# Substitutions in a nanobody against CysO-cysteine peptidase

The target is CysO-cysteine peptidase: MLKISSGLINGIIDHAEVHFPIEVCGLISGVDDDVYEVYRTRNDANSEVLYQLNPLDYLKADRDAQTKGFEIIGVYHSHTSSEAFPSPTDLRLAPDPNWHYLIVSLKMQPPQVRSFRMVDGAIIEEDVLSSIM

The starting nanobody, numbered sequentially along its chain: QVQLQESGGGLVQAGGSLRLSCTTSGRSISGFIKSWFRQAPGEEREFVGAINRRGEILDYADSVKGRFTISRDNAKNTFYLQMNSLKTEDTAVYYCAATPFALNFREESFAYWGQGTQVTVSS

In silico complex, binder last:
Amino acid sequence: MLKISSGLINGIIDHAEVHFPIEVCGLISGVDDDVYEVYRTRNDANSEVLYQLNPLDYLKADRDAQTKGFEIIGVYHSHTSSEAFPSPTDLRLAPDPNWHYLIVSLKMQPPQVRSFRMVDGAIIEEDVLSSIM
Amino acid sequence: QVQLQESGGGLVQAGGSLRLSCTTSGRSISGFIKSWFRQAPGEEREFVGAINRRGEILDYADSVKGRFTISRDNAKNTFYLQMNSLKTEDTAVYYCAATPFALNFREESFAYWGQGTQVTVSS
Repeated sequence: MLKISSGLINGIIDHAEVHFPIEVCGLISGVDDDVYEVYRTRNDANSEVLYQLNPLDYLKADRDAQTKGFEIIGVYHSHTSSEAFPSPTDLRLAPDPNWHYLIVSLKMQPPQVRSFRMVDGAIIEEDVLSSIM
Repeated sequence: QVQLQESGGGLVQAGGSLRLSCTTSGRSISGFIKSWFRQAPGEEREFVGAINRRGEILDYADSVKGRFTISRDNAKNTFYLQMNSLKTEDTAVYYCAATPFALNFREESFAYWGQGTQVTVSS
């Protein structure tokens, strides 16, 4: 389960739309399953089909989260022409198994937003609980 | 904070073996990609190999394939580089590194770095 305000979700969608057709990525921080901050990060792949999170942006986000009493709890990226589902590359390179993996697809309107956990090579979809902010 | 510390470097005869260790401390990064790099004098840091959180090898540099093996022990917060059939050209400072995500294994893709340990292979 991922708990994230509609305001934060809309910010992630806006990030993806501004850079279409290039994939975007970013980080989410909070406590347990509750998202409190979103960090837009550079996609060093600069690609319509791949993302590579910039490690300096990760370090800055991690430091900011720590000062606020939060942890990085997940990553997001966008798909520009496919549905919101992890690719084989996403699964192979997925980081921390405790992270939430949020995918925004711009293939259709309104954008599809789905969240996953990637554990032991398996993809497990989780509910996204959204609130009005 | 996350800290990485290499150990196990030293002098070894050509054809010999050596095992390097990288111990991680601070916040857990057991889910991160772990990697070894090396830097010979006057050269840029070069990729040696990488392993994912599941213990699967992501890649080895061609120059070390079949001779070097990366492994991990999550219970000890440690990952290893087993170096066999060492050659004089393997002489370098060896660095361990970690990052949450890497599409490629360039130095610039890694967030955390150890201090380095010297490996010297004598003929």

However plausible they look, all the structures and binding effects here are computed, not measured.

## Round 1: R53->H

With R53->H in CDR2, would the binder hold the target more firmly?

Result: Yes, more firmly, the prediction says.

Arginine hydrogen-bonds to the backbone of target A94, P95 and M118 and rests against A94 and P97. Histidine keeps only the P97 contact, so the contacts alone don't explain the gain. H53 joins the running best.

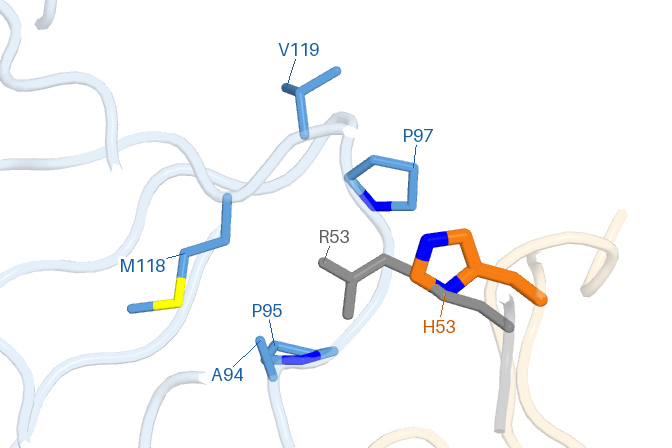
R53->H beside target A94, P95, P97 and M118, with the old side chain gray, the new one orange and target residues blue. Throughout, dashed lines are the polar contacts of just the one model drawn; the description keeps to bonds found in a majority of the models.

## Round 2: G31->Y

Would the binder bind better or worse after G31->Y in CDR1?

Result: Worse, according to the model.

Glycine only grazes target P95, D96 and P97, while tyrosine lies against D96 and P97. The added contact doesn't pay off, perhaps because this loop depends on glycine's backbone flexibility. G31 stays.

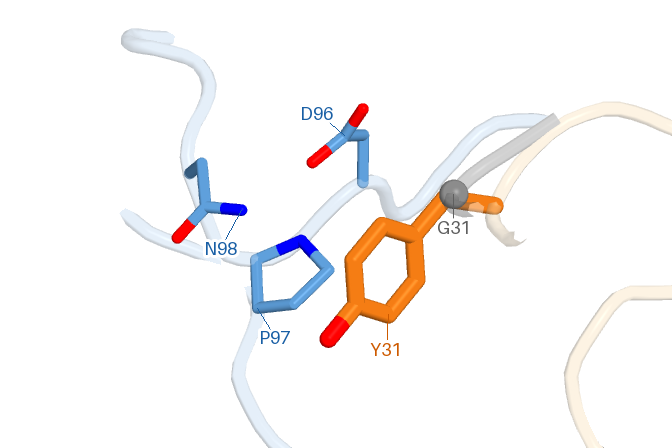
G31->Y near target D96, P97 and N98.

## Round 3: R27->E

Is binding preserved with R27->E in CDR1?

Result: No, predicted binding is reduced.

Arginine forms a salt bridge with target D62 and leans on Q66. Glutamate hydrogen-bonds to Q66 but puts a negative charge beside D62. Trading attraction for repulsion probably accounts for the loss, and R27 stays.

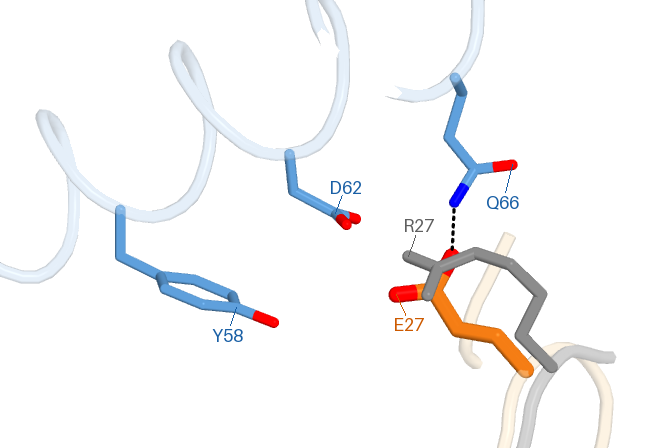
R27->E with target Y58, D62 and Q66.

## Round 4: L103->I

Should L103->I in CDR3 be carried forward?

Result: Yes; it is predicted to boost binding.

Isoleucine keeps leucine's contacts with target L50 and Q52, including the backbone hydrogen bond to Q52, and adds Y51 and L93. Branching closer to the backbone may suit this largely hydrophobic patch. Elsewhere, binder R54 gains contact with target G121, and binder L58 with target L93.

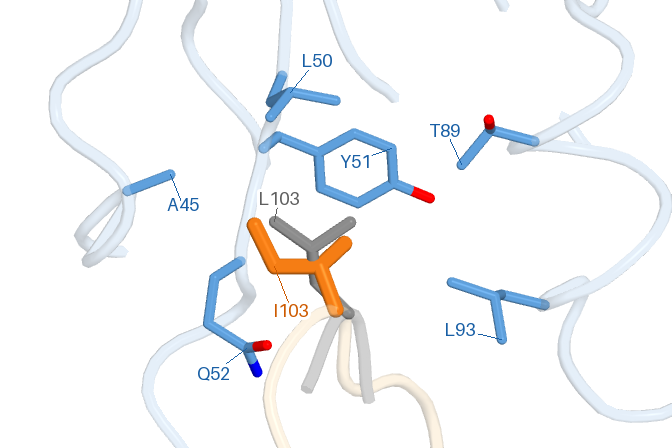
L103->I among target L50, Y51, Q52 and L93.

## Round 5: I103->F

Is I103->F an improvement or a regression over the running best?

Result: A regression in predicted binding.

Phenylalanine retains the backbone hydrogen bond and the contacts with target L50, Q52 and L93, but loses Y51. New hydrogen bonds, from binder R54 to the target's L91 backbone and from the binder's N104 backbone to target Q52, don't compensate. The ring may fit this patch less well. I103 stays.

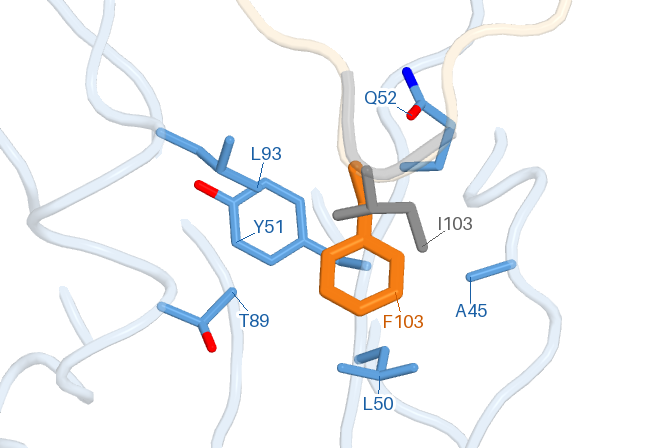
I103->F among target L50, Y51, Q52 and L93.

## Round 6: N104->I

Would N104->I in CDR3 give the binder a firmer hold?

Result: Yes, the modelled hold is firmer.

Asparagine only brushes target Q52. Isoleucine settles against it and makes a backbone hydrogen bond to it. Its branched side chain may favor an extended backbone that presents this bond well. I104 joins H53 and I103 in the running best.

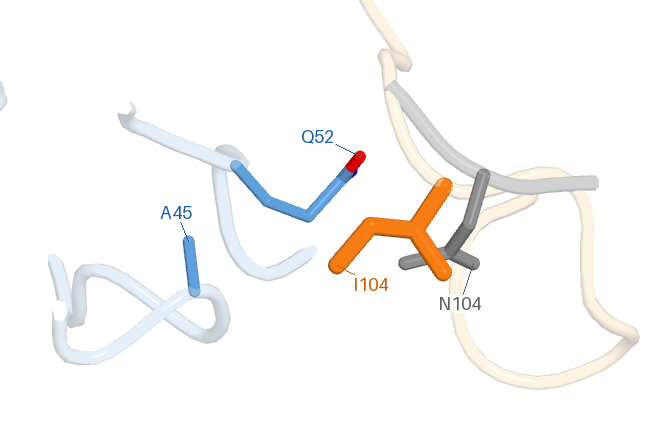
N104->I beside target A45 and Q52.

## Round 7: H53->R

Would the binder bind better or worse after H53->R, which restores the starting residue?

Result: Worse, as computed.

Both residues lie against target P97, and arginine adds hydrogen bonds to the backbone of P95 and M118. As in round 1, more bonds don't make a better design. Stripping water from a long, charged side chain and pinning it down may cost more than they return. H53 stays.

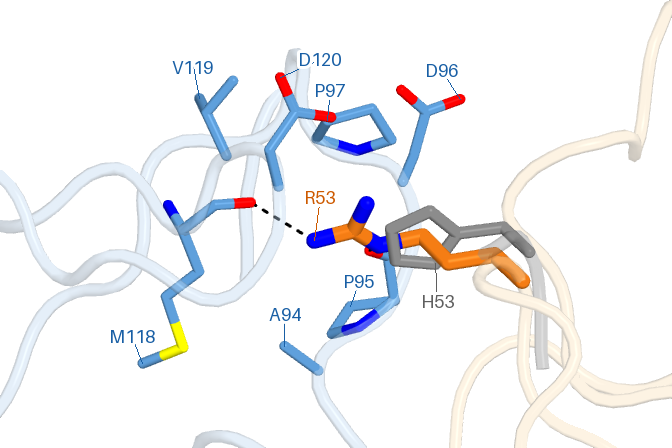
H53->R near target P95, P97 and M118.

## Round 8: Y112->V

Is binding preserved with Y112->V in CDR3?

Result: No, predicted binding is sharply reduced.

Tyrosine rests on Y58 and L59 of a target helix, whereas valine, presumably too short, makes no lasting contact. Binder F32 also loses its packing against target W99, and binder I103 its packing against target Q52, suggesting that the ring helps seat the wider interface. Y112 stays.

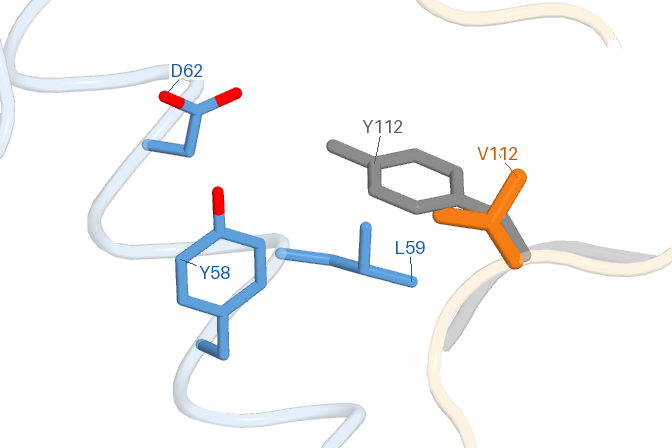
Y112->V with target Y58, L59 and D62.

## Round 9: E108->Y

Should E108->Y in CDR3 go into the running best?

Result: No; it is expected to undermine binding.

Glutamate and tyrosine both merely skim target D44 and P55. The ring finds no new purchase, and the contacts don't explain the decline.

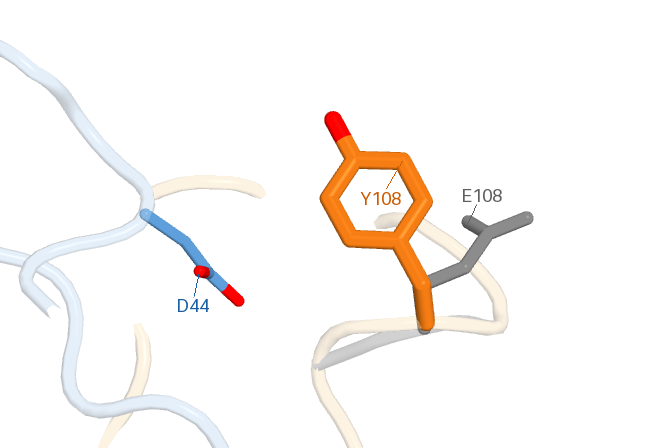
E108->Y near target D44.

## Round 10: I103->M

For binding, is I103->M a step forward or back?

Result: A step back, in the prediction.

In the running best, isoleucine sits against target L50, Q52 and L93. Methionine keeps L50, L93 and the backbone hydrogen bond and reaches Y51 and T89, but stops packing against Q52. Binder F32 also loses target W99. Methionine's flexibility may make it a poorer anchor than compact isoleucine, which stays.

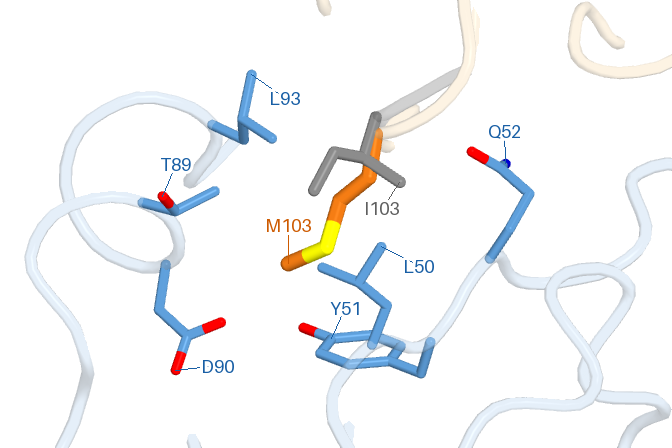
I103->M among target L50, Y51, Q52, T89 and L93.

## Round 11: A102->T

With A102->T in CDR3, would the binder grip the target more firmly?

Result: No, the computed grip is weaker.

Alanine makes only glancing contact with target Q52 and L93. Threonine gains a hydrogen bond to Q52, but its extra bulk may disturb the loop enough to outweigh that. A102 stays.

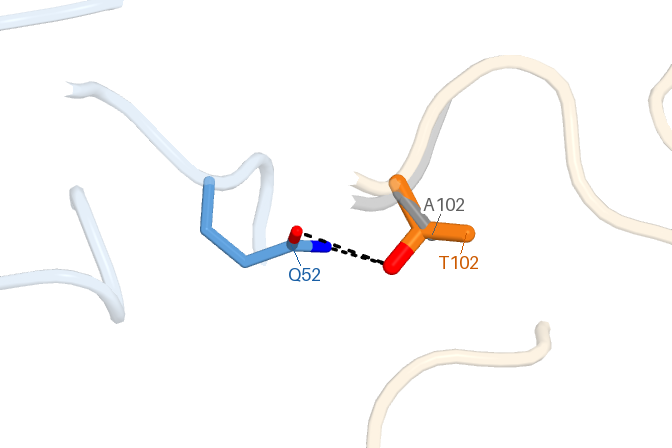
A102->T beside target Q52.

## Round 12: F101->L

Would binding be better or worse after F101->L in CDR3?

Result: Neither; it is predicted to be similar.

Phenylalanine nestles against target Y51 and L93. Leucine keeps Y51 and exchanges L93 for L53, V75 and P95. One set of hydrophobic contacts seems to stand in for the other. With no clear gain, F101 stays.

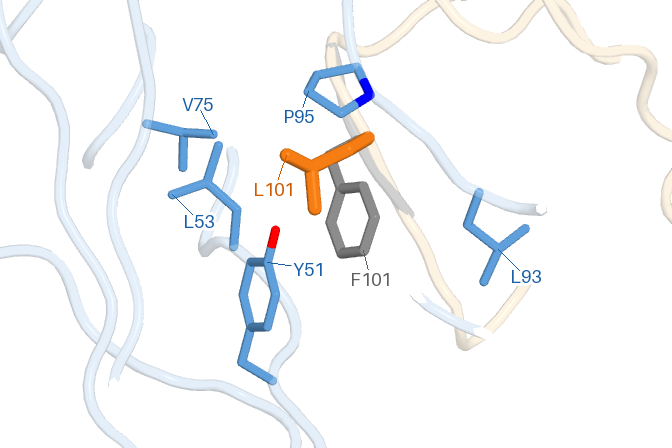
F101->L among target Y51, L53, V75, L93 and P95.

## Round 13: A111->H

Does binding hold up with A111->H in CDR3?

Result: No, predicted binding falls steeply.

Alanine's methyl group tucks against target Y58 and L59. With histidine, the binder can't be placed reliably, so its contacts are unknown. A likely reason is that the ring has no room against the helix. A111 stays.

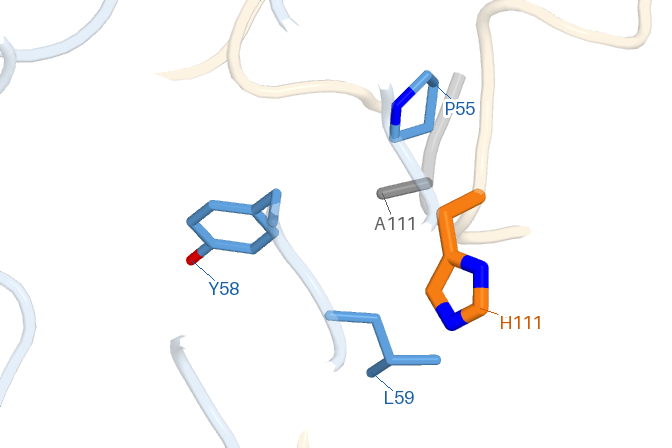
A111->H with target P55, Y58 and L59.

## Round 14: A102->W

Should A102->W be carried forward?

Result: No; it is predicted to undermine binding severely.

Alanine scarcely meets target Q52 and L93, yet tryptophan leaves no trustworthy model of the complex. Together with threonine's result, this suggests a cramped position where more bulk costs more.

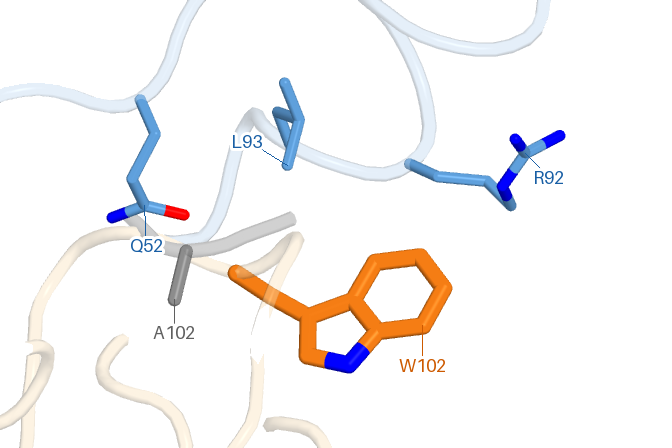
A102->W near target Q52, R92 and L93.

## Round 15: S109->L

Is S109->L in CDR3 an improvement or a regression over the running best?

Result: A large regression in predicted binding.

Serine lightly touches target Q52 and P55. The leucine variant's position on the target is uncertain, so any explanation is tentative: leucine may crowd the interface or reshape the loop. S109 stays.

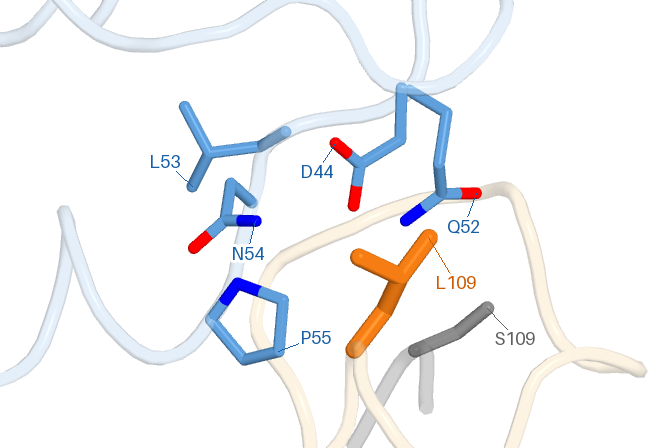
S109->L, laid onto the earlier design's pose, near target D44, Q52 and P55.

## What this target wants from a binder

The best design combines R53->H, L103->I and N104->I: QVQLQESGGGLVQAGGSLRLSCTTSGRSISGFIKSWFRQAPGEEREFVGAINHRGEILDYADSVKGRFTISRDNAKNTFYLQMNSLKTEDTAVYYCAATPFAIIFREESFAYWGQGTQVTVSS

It is predicted to bind far better than the starting nanobody, and its interface is modelled with confidence.

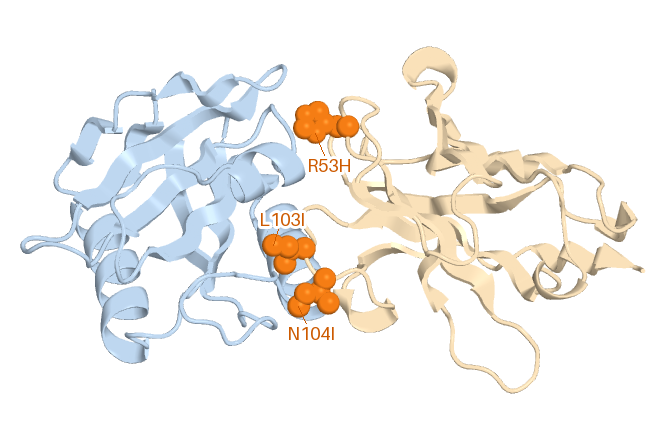
The final complex, with the target pale blue, the binder pale orange and the side chains from R53->H, L103->I and N104->I as orange spheres.

The predictions favor a largely hydrophobic CDR3 spanning two patches. On the first, formed by target L50, Y51, Q52 and L93, binder position 101 accepts phenylalanine or leucine, and 103 prefers isoleucine to leucine, phenylalanine or methionine. Isoleucine also beats asparagine at 104, and both isoleucines make backbone hydrogen bonds to target Q52. On the second, target Y58 and L59 favor a small alanine at binder 111 and a large tyrosine at 112. Binder F32 and P100, neither of them varied, cover target Y58 and W99 nearby.

Around these patches, the predictions favor a positive charge at binder 27, facing target D62, and histidine over arginine at binder 53, against target P97. Binder N52, R54 and L58, also unvaried, contact the target's L91 to L93 stretch.

They argue against a negative charge beside target D62, against shrinking binder Y112 to valine, and against bulkier residues at binder G31, A102, E108, S109 and A111. In these models, light contact does not imply spare room, and an extra hydrogen bond does not guarantee a better design.